# Reading mutations in a minibinder against ribonuclease VapC

The target is ribonuclease VapC from Pseudomonadota.

Target sequence: MIYLDTSVLGAIFFRESGAVNLVTRLESQRKTKLMISAWTLTEMASIGGIKQRTGAIDADTRQQAIANFQRFASMRLVTVEIDPTDFRTAAVLIESPAVLRAGDALHLAIARRLGAKIASLDHRLCAATEVLGMARFELL

Starting minibinder: SLEEQFELNHIVMENVGDNPKLKEIYEEFKELLKIAKDPDSPLSDEEILKRQKEILKDFYANGYSKR

The predicted pose of the binder on its target:
Amino acid sequence: MIYLDTSVLGAIFFRESGAVNLVTRLESQRKTKLMISAWTLTEMASIGGIKQRTGAIDADTRQQAIANFQRFASMRLVTVEIDPTDFRTAAVLIESPAVLRAGDALHLAIARRLGAKIASLDHRLCAATEVLGMARFELL
Amino acid sequence: SLEEQFELNHIVMENVGDNPKLKEIYEEFKELLKIAKDPDSPLSDEEILKRQKEILKDFYANGYSKR
Repeated sequence: MIYLDTSVLGAIFFRESGAVNLVTRLESQRKTKLMISAWTLTEMASIGGIKQRTGAIDADTRQQAIANFQRFASMRLVTVEIDPTDFRTAAVLIESPAVLRAGDALHLAIARRLGAKIASLDHRLCAATEVLGMARFELL
Repeated sequence: SLEEQFELNHIVMENVGDNPKLKEIYEEFKELLKIAKDPDSPLSDEEILKRQKEILKDFYANGYSKR
């Protein structure tokens, strides 16, 4: 099982640098359960809003990117609900020696509860997994 | 099958709006899908996957660019 954080989906669907290798890498995993959470849905919406407000994409491009993400999620991803304990676990992870933002800690809490490997492009999140002894799926 | 491995490629490319360069690249991808479906194709799976990656690189290089 692989849990994808939002950095992976954002790069693919908003066409960020390195997305080609991500698409190729994920397509080789056709038999592997790929997972996201309800938090991922919120973060993807936020990224689309930020990119439109900063002029990186227009409104039509934002809507197309979100529609493509939603179609991919419905066809290939398992979207898990957030458990109330995930918020408490995330708080514990933030108080550890790992350096984590709140949203990243929530991803790690969910992935730990699921027993999933983490896939992320975020260097701080990846460094935190090493401090916390959490398994990663290598993207690159 | 090999064309099943192209689902994410298809999803990222299919909404190109009015960009004529992206439409041209998407047509190249659709032609590659026809080759991948052909059991008598002269191309190996490895060659098809390499071409798919090159098409996707061209697509992303022209993605949000105005030119």

All structures and outcomes here are computational predictions, untested by experiment.

## 1. What does N9A+Y60F+Y64R do to the starting design?

Predicted affinity is much higher, and this mutant becomes the working design. In the binder's third helix, Phe60 lacks the hydroxyl that bonded to the backbone of target Ile12, but adds contact with target Val23. In the tail, Arg64 gives up tyrosine's broader packing and hydrogen-bonds to the backbone of target Arg15 instead of Phe14. First-helix Ala9 reaches target Glu27 through its backbone. No single mutation can be credited.

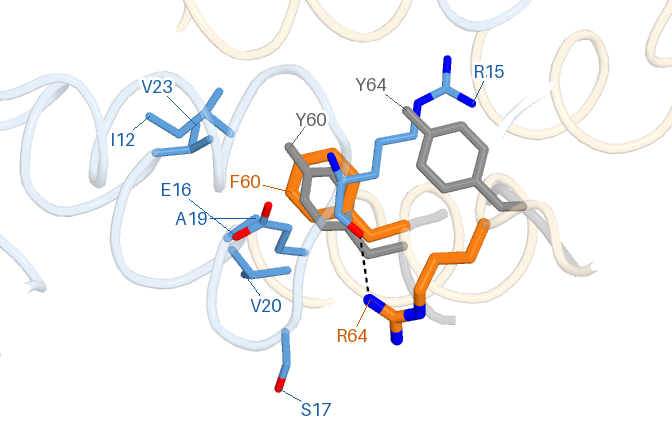
Y60F+Y64R near target Ile12, Arg15 and Val23, with old side chains gray, new ones orange and target residues blue. Only one of the repeated predictions is pictured each time, with dashes for its possible hydrogen bonds; the text counts only contacts that most of the models share.

## 2. How does K57F+F60V fare in the third helix?

It is expected to hurt badly. Phe57 lies against target Val20 just as lysine did, while Val60 no longer reaches target Val23. Valine is probably too short for this site.

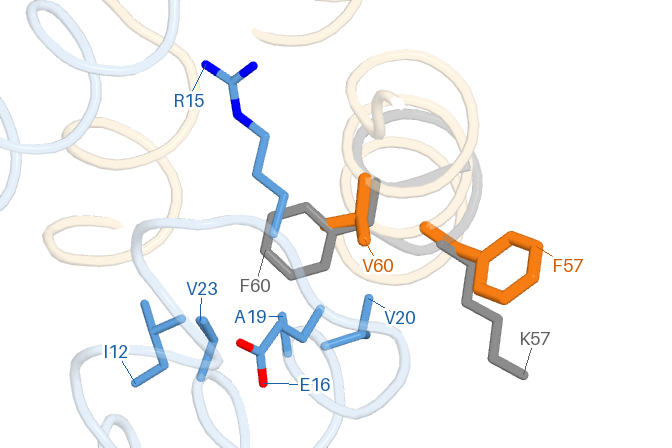
K57F+F60V beside target Arg15, Val20 and Val23.

## 3. What happens with L8A+A9G+L56I?

The mutant is far inferior by the score, with no reliable binding pose. Binder Leu8 had rested on the target's hydrophobic Phe13, Val23, Leu26 and Phe72, which alanine could hardly cover. Reshaping Leu56, against target Val20 and Val23, may also contribute.

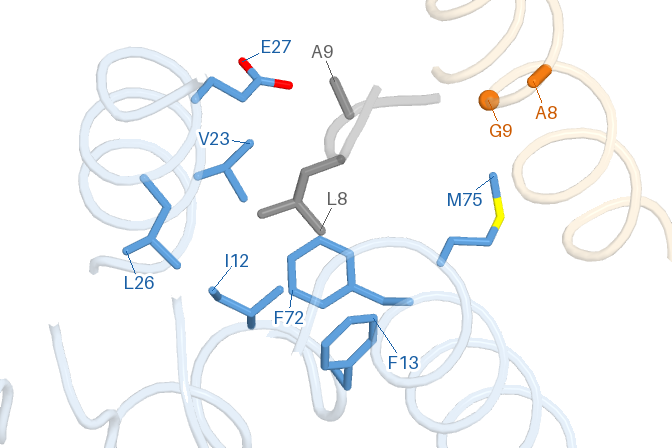
L8A+A9G, overlaid on the earlier pose, near target Phe13, Leu26 and Phe72.

## 4. Where does A9G+F60Y lead?

It is predicted to be helpful and joins the working design. Tyr60 keeps phenylalanine's packing, including target Val23, and restores the hydrogen bond to the backbone of target Ile12, a plausible source of the gain. Gly9 retains its backbone bond to target Glu27, so glycine alone is unlikely to explain mutant 3.

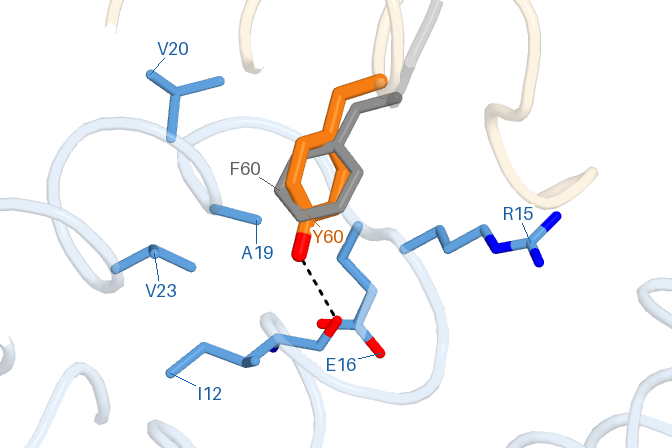
F60Y among target Ile12, Arg15 and Val23.

## 5. What is the effect of L22D+Q52N?

This mutant is predicted to bind more tightly, and both mutations are kept. In the second helix, Leu22 only grazed target Arg15, whereas negatively charged Asp22 forms a salt bridge with it. Asn52 preserves glutamine's hydrogen bond to target Glu27, making the new charge pair the likelier cause.

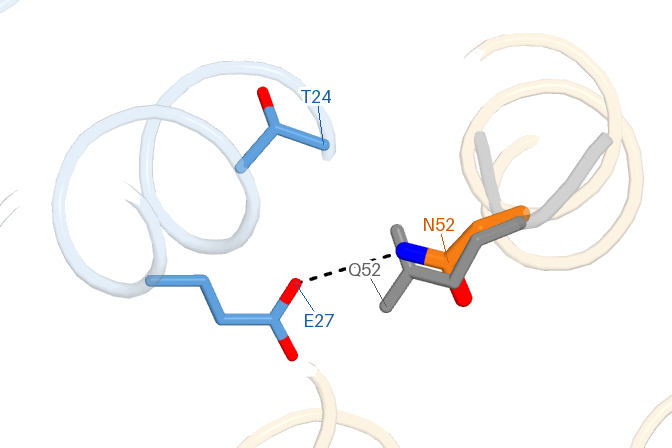
Q52N beside target Thr24 and Glu27.

## 6. How does the first helix take Q5E+L8I?

Predicted affinity is lower. Ile8 loses leucine's contacts with target Ile12 and Phe13, suggesting that shape matters as well as hydrophobicity. Glu5 largely withdraws from target Glu27 and Arg30, perhaps repelled by the former.

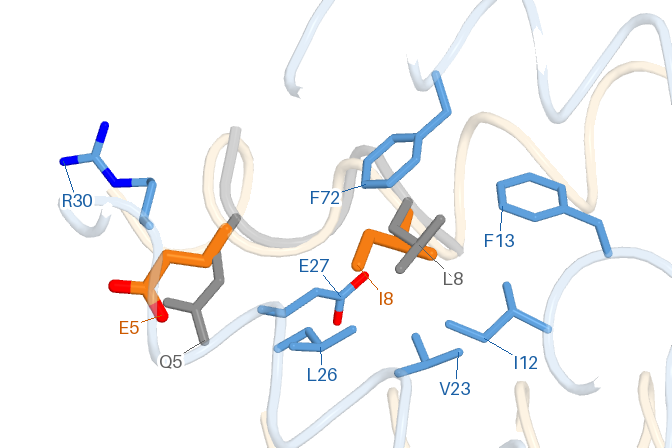
Q5E+L8I near target Ile12, Phe13, Glu27 and Arg30.

## 7. What comes of S1A+I11W+K53Q?

The combination is predicted to be very harmful. First-helix Trp11 touches more of the target than isoleucine, adding Phe13, Arg71 and Met75, but binder Leu8 loses target Ile12. Gln53 drops lysine's hydrogen bond to target Asn21 and most of its packing on Val20 and Thr24. Ser1 had contributed little. More contact at one position need not mean a better overall fit.

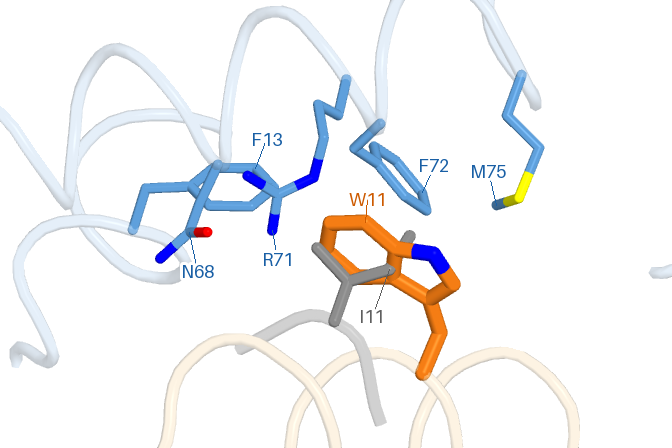
I11W against target Phe13, Phe72 and Met75.

## 8. Does Q5T+Y60H change the picture?

It is expected to hurt severely, and no dependable pose emerges. Histidine is smaller and more polar than Tyr60, and probably cannot both cover target Val20 and Val23 and reach the Ile12 backbone. Threonine may also lose Gln5's packing on target Glu27 and Arg30.

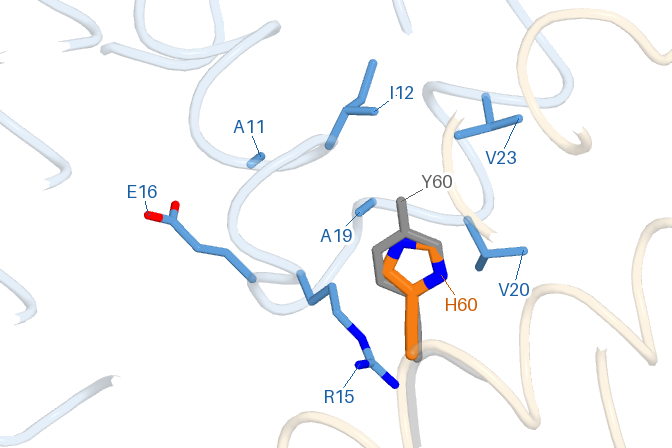
Y60H near target Ile12, Val20 and Val23.

## 9. What about S1Q+R67N, at the binder's two ends?

The pair is predicted to be harmless but no improvement, so the working design stays. Gln1 merely brushes target Arg30, as serine did, and Asn67 loses only a faint contact with target Ala56.

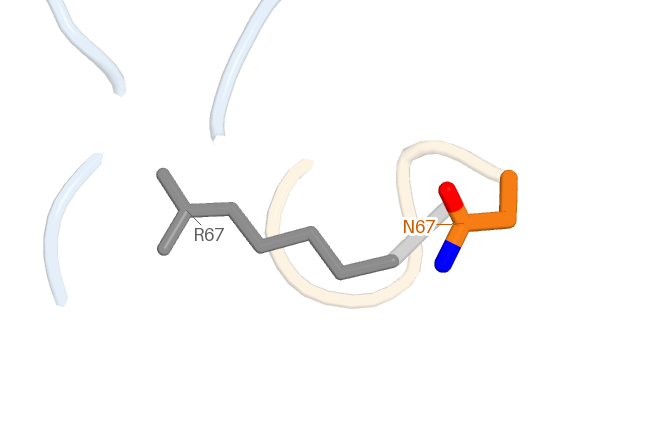
R67N, with the old binder overlaid on the new pose and no target residue close enough to draw.

## 10. How does S1D+L8G compare?

It is far inferior by the score and lacks a credible pose. Since the binder's first position has tolerated a change, suspicion falls on Gly8. Glycine offers no side chain to the target's hydrophobic patch and tends to loosen helices.

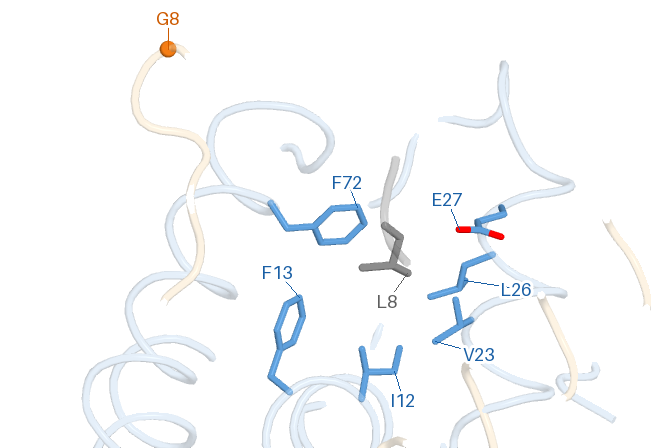
L8G, overlaid on the earlier pose, facing target Phe13, Leu26 and Phe72.

## 11. What follows from E7D+V16P?

It is expected to help, and the working design takes both mutations. First-helix Asp7 trades glutamate's packing on target Met75 for a salt bridge with target Arg76, despite lying near the like-charged Glu27. Binder Ile11 now covers target Met75. Pro16 makes no lasting contact, though it may stiffen its loop.

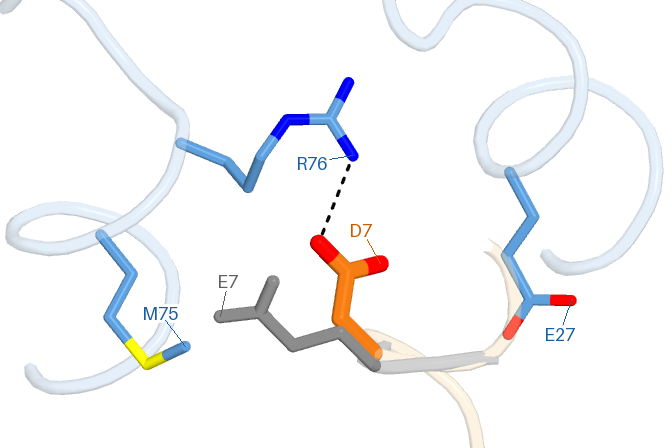
E7D among target Glu27, Met75 and Arg76.

## 12. How does the third helix respond to K53A+L56Q+Y60H?

The mutant is predicted to bind far more weakly, with no trustworthy pose. All three original side chains lay against target Val20, and Leu56 and Tyr60 also covered Val23. Smaller or more polar replacements probably leave these valines poorly buried.

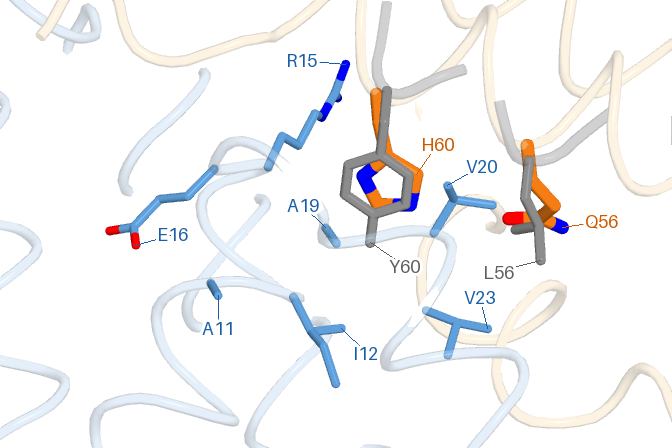
L56Q+Y60H near target Val20 and Val23.

## 13. What does L8Y+I11S+R64S bring?

Predicted affinity is much lower, and the model cannot place the binder with confidence. Tyrosine may be too bulky for Leu8's site, while serine is too small and polar to mimic Ile11 on target Phe72 and Met75. Arg64's packing on target Thr61 is also at stake.

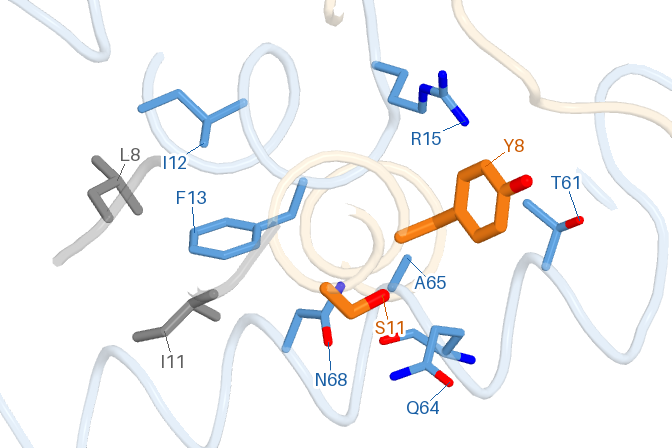
L8Y+I11S, overlaid on the earlier pose, near target Ile12, Phe13 and Asn68.

## 14. What is the result of I11F+R67K?

It is predicted to be harmful. Phe11 keeps target Arg71, Phe72 and Met75 but loses Asn68. In the working design, binder Arg67 now forms a salt bridge with target Glu16, which Lys67 fails to make despite having the same charge. Either loss could matter.

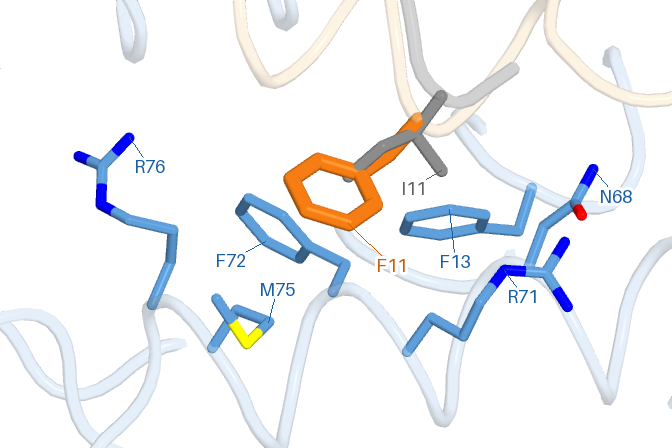
I11F beside target Asn68, Phe72 and Met75.

## 15. How does I11M+E14A play out in the first helix?

It is expected to hurt greatly. Met11, like phenylalanine, misses target Asn68, and Ala14 abolishes glutamate's salt bridge with target Arg71. The steeper fall than in mutant 14 hints that this bridge is valuable.

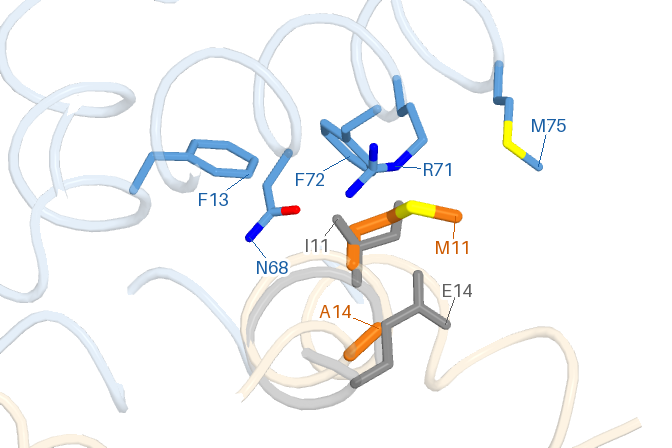
I11M+E14A near target Asn68, Arg71 and Phe72.

## 16. What does Y60V+R64Q do?

The mutant is inferior by the score. Val60 loses tyrosine's hydrogen bond and its packing on target Ile12, Val20 and Val23. Gln64 removes a positive charge near target Arg15 and bonds to its backbone, but apparently cannot make up for the missing ring.

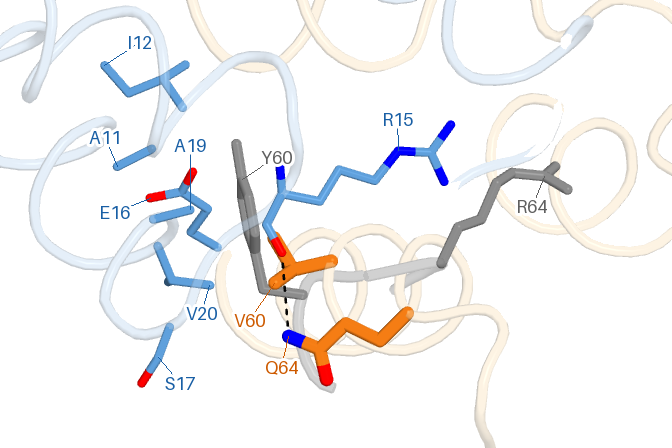
Y60V+R64Q near target Ile12, Arg15 and Val20.

## 17. What happens with E4A+R64P+S65D?

Predicted affinity is about the same, and the mutations are not kept. Ala4 loses the salt bridge to target Arg30, while Pro64 lies against target Arg15 without arginine's like charge. Position 65 stays marginal. These effects may be small or may cancel.

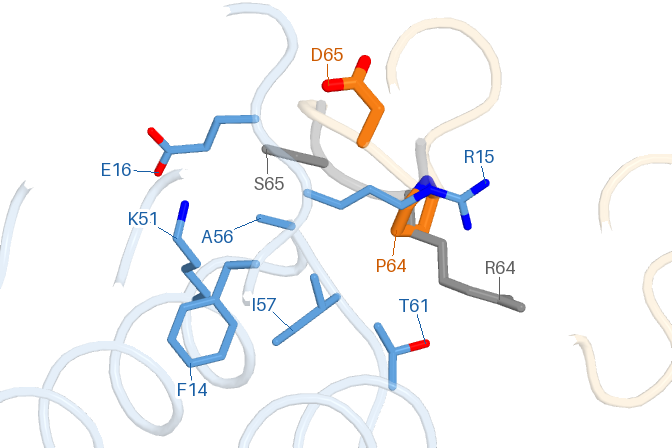
R64P+S65D near target Arg15, Ala56 and Thr61.

## 18. How does F59M+N62A fare, late in the third helix?

It is predicted to bind much more weakly. Met59 still touches target Arg15 but loses the backbone hydrogen bond, and Ala62 gives up only a glancing contact. An aromatic ring may hold that arginine better, though the contacts hardly explain so large a drop.

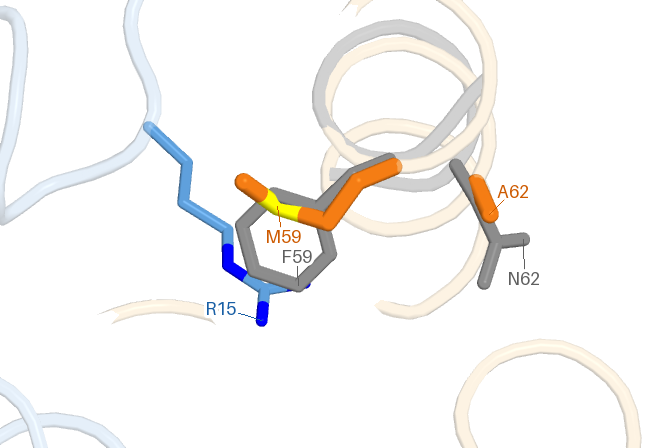
F59M+N62A beside target Arg15.

## 19. What is the effect of L8M+K53I?

It is expected to hurt badly, leaving no convincing pose. Flexible methionine may fit the target's hydrophobic patch less snugly than Leu8, and isoleucine cannot reproduce Lys53's hydrogen bond to target Asn21.

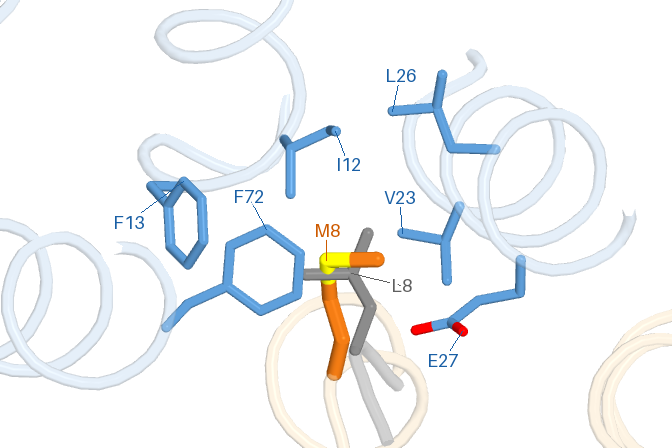
L8M facing target Phe13, Leu26 and Phe72.

## What the predictions favor

The best design is mutant 11, which differs from the start by E7D+N9G+V16P+L22D+Q52N+Y64R. It has a confidently modelled interface and is far superior to the start by the score.

Its sequence is: SLEEQFDLGHIVMENPGDNPKDKEIYEEFKELLKIAKDPDSPLSDEEILKRNKEILKDFYANGRSKR

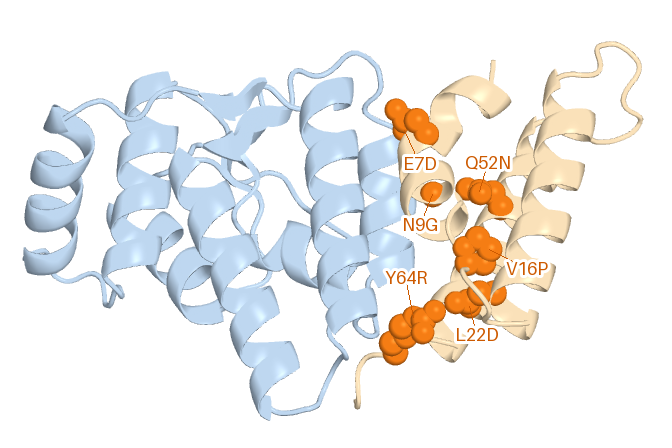
The final complex, with the target pale blue, the binder pale orange and side chains that differ from the start as orange spheres.

Because mutations always came in groups, lessons about single positions are inferences. The predictions favor a closely fitted hydrophobic core, with binder Leu8 on target Ile12, Phe13, Val23, Leu26 and Phe72, Ile11 on target Phe72 and Met75, and Leu56 on target Val20 and Val23. Binder position 60 wants a large aromatic ring, preferably tyrosine, whose hydroxyl reaches the backbone of target Ile12. Phe59 lies against target Arg15, and Lys53 combines packing with a hydrogen bond to target Asn21.

Around this core, the target's arginines appear to welcome acidic partners: binder Asp7 for Arg76, Glu14 for Arg71 and Asp22 for Arg15. Binder positions 1, 4, 64 and 65 look more forgiving. The changes to avoid are valine or histidine at binder position 60, loss of Phe59, Lys53 or Glu14, and replacement of Leu8 or Ile11, even by other hydrophobic residues.